# Changing a nanobody against UPF0102 protein FHU37_005445

The target is the Actinomycetes UPF0102 protein FHU37_005445: MNANQALGHYGEKVAVRYLGGIGMWIVERNWRCPEGEIDIVANDPGQRPGSPGTLVICEVKARSARAFQQPTEAIPPPKARRLRLLAERWLHERAPVLLRPAHAEPPPLDIRIDLLAVVLPRRGACTVEHLKGVA

The starting nanobody, numbered sequentially along its chain, is: DVQLVESGGGLVQPGGSLRLSCAASGFTDSPIYMGWFRQAPGKEREFIGSIAVSNGETFYAVSEKGRFTISRDNSKNTLYLQMNSLRPEDTAVYYCAALRAGRGGFATYWGQGTLVTVSS

Modelled complex:
Amino acid sequence: MNANQALGHYGEKVAVRYLGGIGMWIVERNWRCPEGEIDIVANDPGQRPGSPGTLVICEVKARSARAFQQPTEAIPPPKARRLRLLAERWLHERAPVLLRPAHAEPPPLDIRIDLLAVVLPRRGACTVEHLKGVA
Amino acid sequence: DVQLVESGGGLVQPGGSLRLSCAASGFTDSPIYMGWFRQAPGKEREFIGSIAVSNGETFYAVSEKGRFTISRDNSKNTLYLQMNSLRPEDTAVYYCAALRAGRGGFATYWGQGTLVTVSS
């Protein structure tokens, strides 16, 4: 395992603990299909009773402090469109396997794409910048 | 129909303990997550912690300092919140929530809440 692979694995673990700690629910990790991959699929529960919540596709970028380039990162529009298509494919293929059939029709599903930038400093704790709805 | 009913709230002195329960009914399948939230007067709803039903993994709010413990009785589909070393700042309505999935997506269900008052 090279340093970049180790950094990526650690970054994802940090992201999962962060997302869980802010009340998001992790449904899938590292899902792959022929068209691409999703780092984390999560649910963000609604703030109001009756809200269906939001399906959140999380892209995780892990950097060491030496390699950190920009304080603000974004997902380019072509990649954002690809991630939305992957989310729809995930719903078609994985949701029926992971989720039991509902007895009532579900409400309409919102999809959001988030970016988590995980930076490992030379000293001290990792930092997580969570950018909601970047696409 | 899916229903979540919280119970166990009440008045408690600072430093005291309280155990909240959330009874889930109308689920033919287990939910995939259950969790606790609270809302103090004039504040937004705050995450406390959650449990993944399939493997028992728990998540607590970053601000949580280990005073609260979440557990679940799978056989009764009941979620618990054990609260220790209670402080006046813990005064809030406590809500249970559960994530259920269906064709085409996810649905979050919420209880009506149970009031916890911590005062000397």

Every structure and every shift in binding described here is a prediction, not a measurement.

1. Is it true that Y33T/R100Q would leave predicted binding unaffected? No, it drops, so the starting design remains the baseline, the best version so far. The binder's Tyr33, in CDR1, lies against target Trp25 and Ile26 and hydrogen-bonds to the Ile26 backbone, while Arg100 in CDR3 only grazes the target. Threonine may be too short to make that bond, but the variant cannot be placed reliably, leaving the cause open.

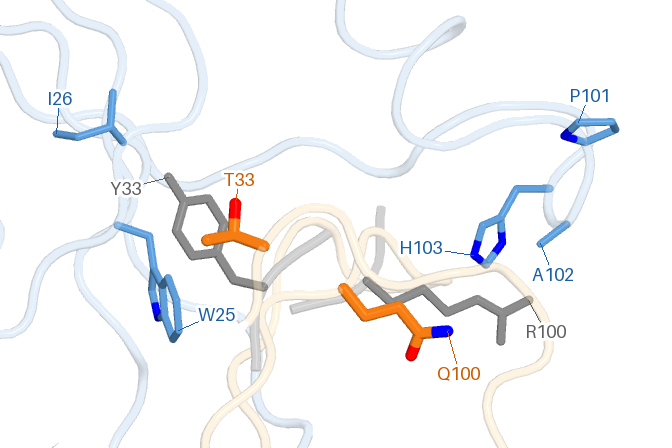
Y33T/R100Q, with old side chains in gray, new ones in orange, and target residues including Trp25, Ile26 and Pro101 in blue. The close-ups each come from a single predicted structure, whose polar contacts are dashed; the text counts only contacts that most of the models share.

2. How would Y33Q change the modelled interaction? It would strengthen it, and this variant becomes the baseline. Glutamine gives up packing against target Ile26 but keeps the backbone hydrogen bond and the Trp25 contact, suggesting that a ring is optional here. Elsewhere, binder Phe59 reaches target Ile26, and binder Thr108 gains a hydrogen bond to Trp25.

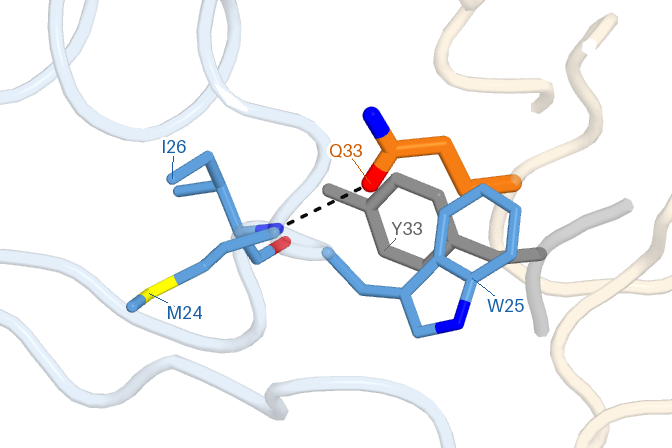
Y33Q beside target Met24, Trp25 and Ile26.

3. Does L99D/R103K improve predicted affinity? No, it drops sharply, and the baseline stays. Both changes lie in CDR3, where Leu99 rests on target Trp25 and Arg103 has no stable partner. There is no trustworthy model of the new complex, but putting a charge against the tryptophan ring is the likelier problem.

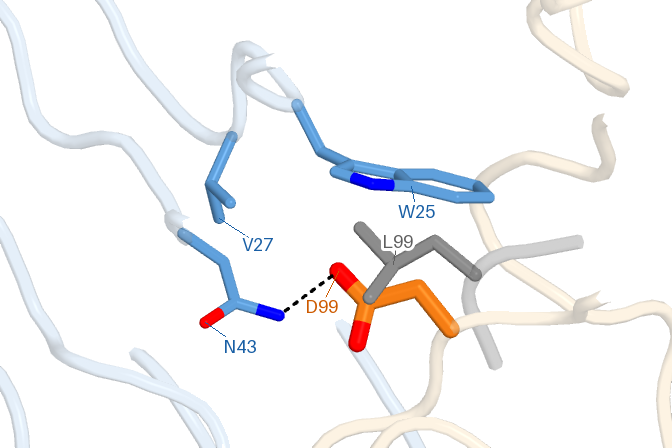
L99D near target Trp25, Val27 and Asn43.

4. Would A98V/A107G leave computed binding as it is? No, it rises, and both CDR3 changes carry forward. Binder residue 98 only brushes target Trp25 either way. Gly107 trades alanine's contact with target Gly50 for a faint one with Pro52, and binder Phe106 leaves target Trp90. These contacts do not explain the gain.

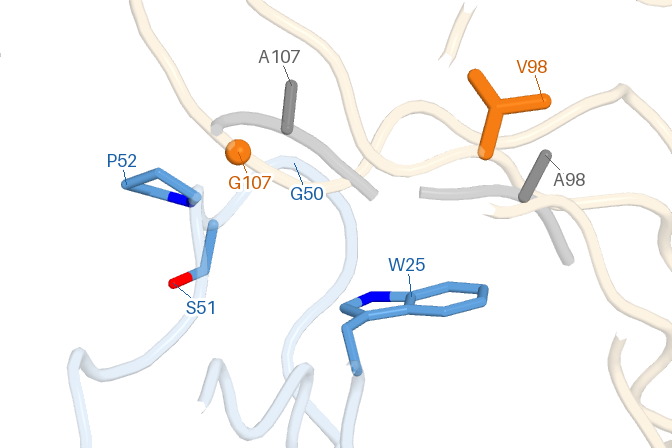
A98V/A107G with target Trp25, Gly50, Ser51 and Pro52.

5. What would M34F/T108I do to the predicted interaction? It would weaken it greatly, so neither change is kept. In CDR3, Thr108 hydrogen-bonds to target Trp25 and sits against it and Pro45. Isoleucine, lacking a hydroxyl, loses the bond and lies against Asn43 and Pro45. Residue 34 in CDR1 hardly meets the target in either form, though a bulkier ring could disturb the nanobody's own core.

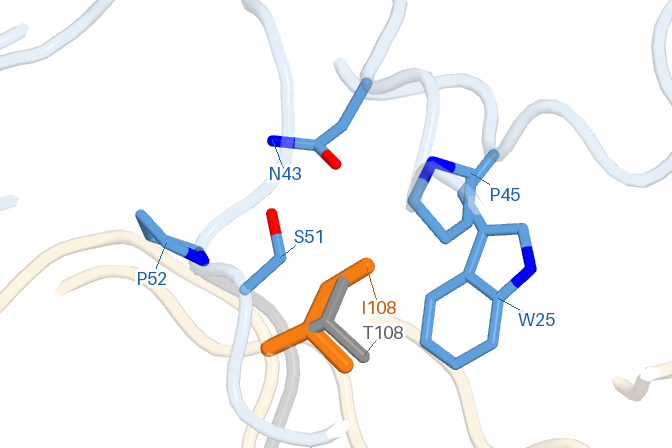
T108I among target Trp25, Asn43 and Pro45.

6. Is affinity expected to improve with F59N/L99F? No, it falls steeply, and the baseline holds. Phe59 in CDR2 covers Val16, Arg17 and Gly20 on a target helix, whereas asparagine bonds to the target's Val27 backbone. The binder shifts, and its Glu57 loses a salt bridge to Arg17. The binder's new Phe99 keeps leucine's partners and adds target Leu99, so leaving the helix may be the greater cost.

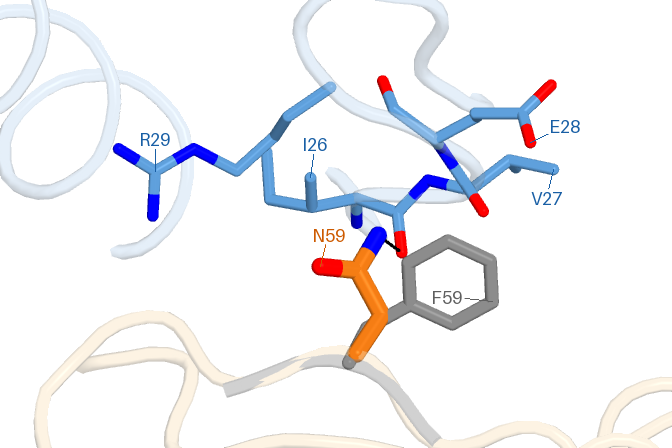
F59N near target Ile26, Val27 and Arg29, with the old binder laid onto the new pose.

7. Is predicted binding indifferent to T58R/F106N? No, it drops, and the pair is set aside. Arg58 in CDR2 loses the hydrogen bond that threonine's backbone makes to target Arg17. In CDR3, Phe106 nestles against target Val27 and Leu99, while the smaller, polar asparagine merely skims Leu109. Either loss could matter.

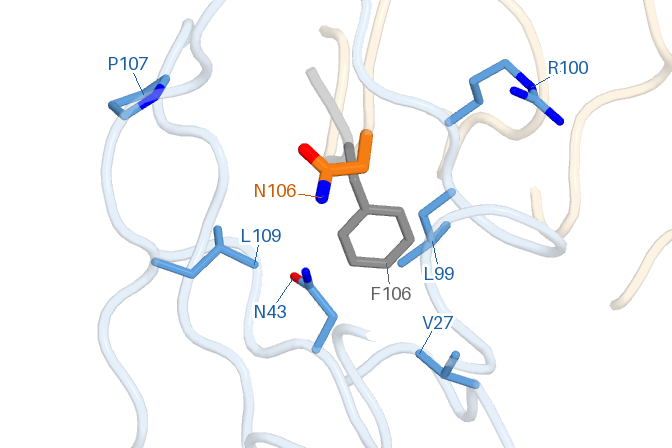
F106N with target Val27, Leu99 and Leu109.

8. How would F59D/A97W affect the computed interaction? It would weaken it severely, leaving the baseline in place. Binder Asp59 abandons the target helix for a salt bridge with Arg29, while CDR3 residue 97 touches target Trp25 as either alanine or tryptophan. The binder repositions, and its framework Phe47 loses target Gly21 and Ile22. The new charge pair apparently cannot make up for the disruption.

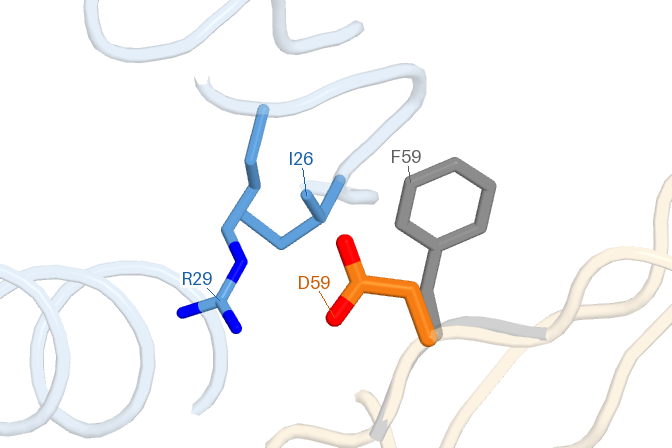
F59D near target Ile26 and Arg29, with the old binder superimposed on the new pose.

9. Does Q33Y/G102L raise modelled affinity? Yes, it improves, giving a new baseline. The restored Tyr33 again lies against target Ile26, and Leu102 in CDR3 reaches target Pro106, where glycine had no lasting contact. Nearby, binder Ala101 forms a backbone-to-backbone hydrogen bond with target Ala102, and binder Arg103 meets target Pro101. Since glutamine beats tyrosine in step 2, leucine plausibly drives the gain, though it is not tested alone.

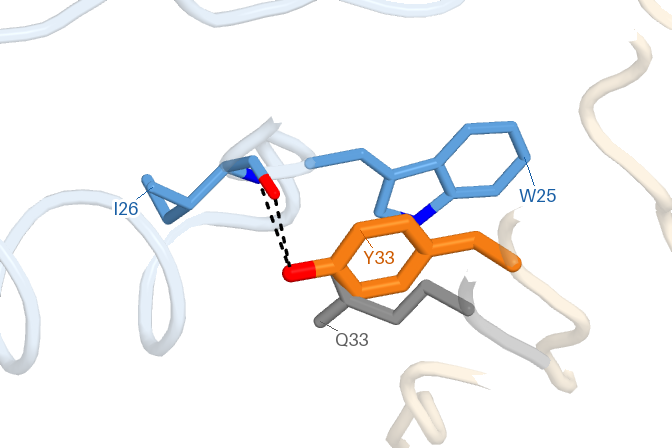
Q33Y beside target Trp25 and Ile26.

10. Is it true that A101M would make no difference to predicted binding? No, it drops a long way, so alanine stays. Binder Ala101 fits against target Leu99 and Pro101 while bonding to the Ala102 backbone. Of these, methionine retains only Leu99, and binder Arg103 also loses Pro101. A small side chain probably lets the two loops approach closely enough to pair.

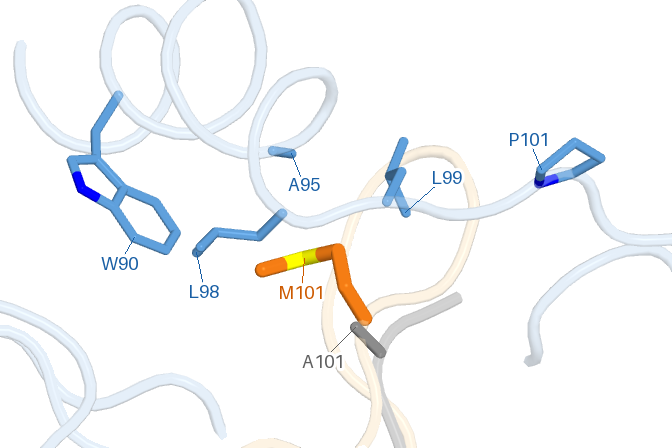
A101M near target Trp90, Leu99 and Pro101.

11. How would F59L/R103S alter the predicted interaction? It likely wouldn't change its strength, and the baseline is retained. The binder does move: its Leu59 sits on target Ile26, Glu28 and Arg29 instead of the helix. Its Ser103 lacks arginine's contacts with target Pro101 and His103. New contacts, such as binder Tyr33 with target Val27, may compensate.

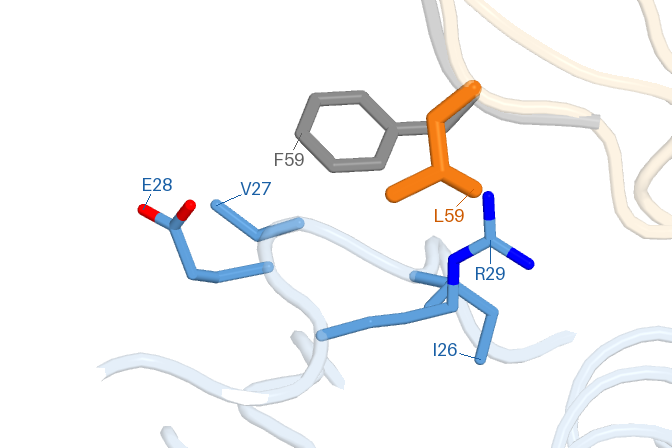
F59L with target Ile26, Glu28 and Arg29, the old binder overlaid on the new pose.

12. Would R103Q/G104L improve computed affinity? No, it drops heavily, and both changes are discarded. Binder Gln103 only brushes the target loop that arginine leans on, and Leu104, like glycine, makes little contact. Binder Ala101 loses its backbone bond, and Leu102 comes off target Pro106. Glycine may permit a CDR3 shape that leucine resists, although this step cannot separate the two changes.

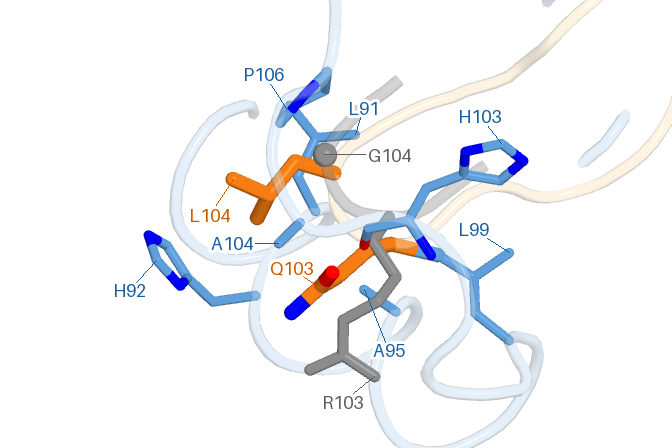
R103Q/G104L near target Leu91, His92, His103 and Ala104.

13. Would V98A/R103L leave predicted binding unaffected? Yes, essentially, so the baseline is unchanged. Binder residue 98 still scarcely reaches target Trp25. Leu103 keeps arginine's contact with target Pro101, loses His103 and adds a backbone bond to Ala102. A positive charge therefore seems dispensable at this position.

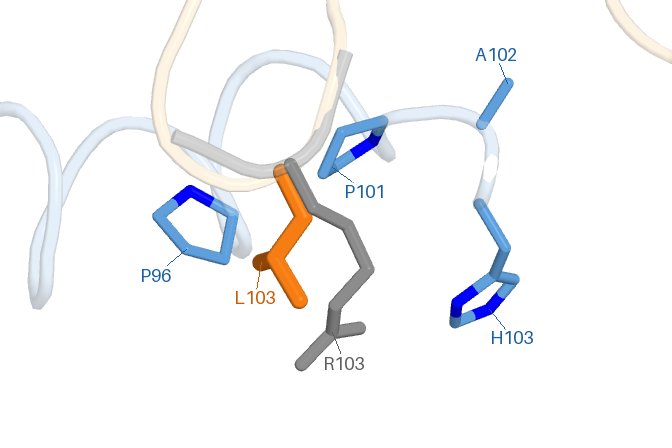
R103L beside target Pro101, Ala102 and His103.

14. What would S50L/F59Q do to the modelled interaction? It would make it much weaker, and neither CDR2 change survives. Leu50 makes fuller contact with target Trp25 than serine does. Gln59 still touches target Gly20 and bonds to the Arg17 backbone, but lacks the ring's packing against Val16 and Arg17. Binder Glu57 also loses its salt bridges to target Arg17 and Arg29. Those losses seem to outweigh the gains.

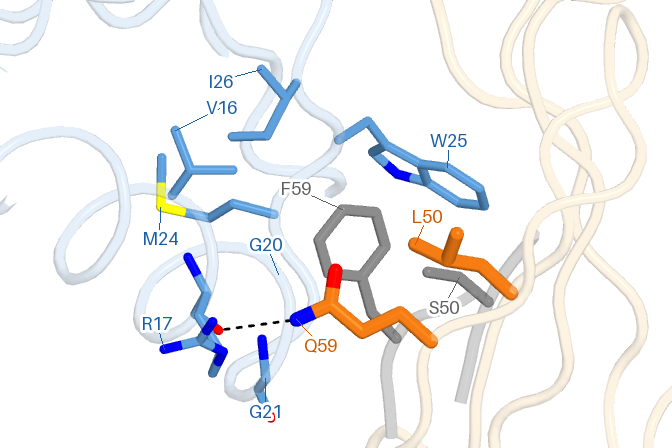
S50L/F59Q with target Val16, Arg17, Gly20 and Trp25.

15. Does T58R/G105W improve predicted affinity? No, it falls sharply, and the baseline stands. Binder Arg58 keeps the backbone bond to target Arg17 this time. In CDR3, Trp105 reaches target Pro52, Pro107 and Leu109, whereas glycine makes only glancing contacts. However, binder Ala101 loses target Pro101 and its bond to Ala102, suggesting that the bulky ring displaces the loop.

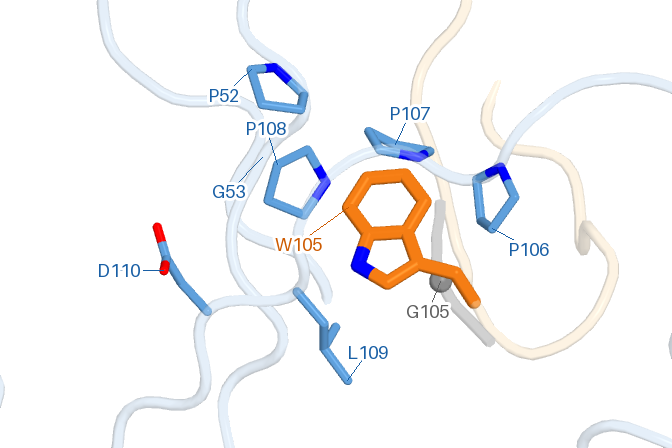
G105W among target Pro52, Pro107 and Leu109.

The best design comes from step 9. It carries A98V/G102L/A107G and is predicted, in a confidently modelled complex, to bind far better than the start: DVQLVESGGGLVQPGGSLRLSCAASGFTDSPIYMGWFRQAPGKEREFIGSIAVSNGETFYAVSEKGRFTISRDNSKNTLYLQMNSLRPEDTAVYYCAVLRALRGGFGTYWGQGTLVTVSS

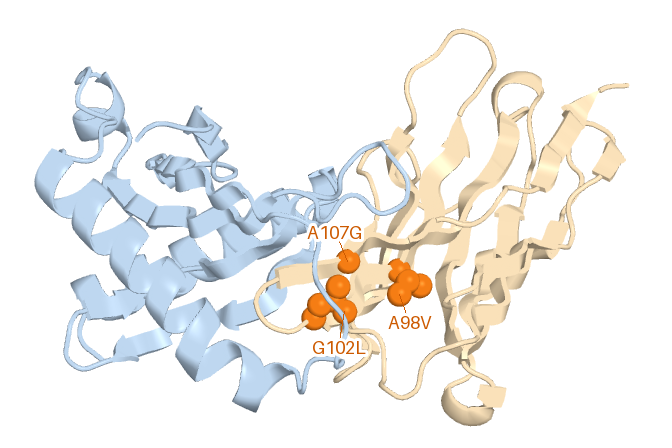
The final complex, with the target pale blue, the binder pale orange and side chains that differ from the start as orange spheres.

What does this target want? The predictions favor largely nonpolar cover for its Trp25, supplied by binder Tyr33, Phe37, Ala97 and Leu99. Binder position 33 suits tyrosine or glutamine, both able to hydrogen-bond to the target's Ile26 backbone. In CDR2, the models prefer a hydrophobic residue at 59, with phenylalanine covering the helix, alongside an acidic Glu57 paired with target Arg17 and Arg29.

In CDR3, they favor a small Ala101 that allows backbone pairing, with hydrophobic Leu102 and Phe106, while position 103 is more forgiving. The clearest thing to avoid is bulk at binder position 101. Polar residues at 59 or 106, aspartate at 99, isoleucine at 108 and large replacements for Gly104 or Gly105 also accompany weaker predicted binding, though each is tested only alongside another change.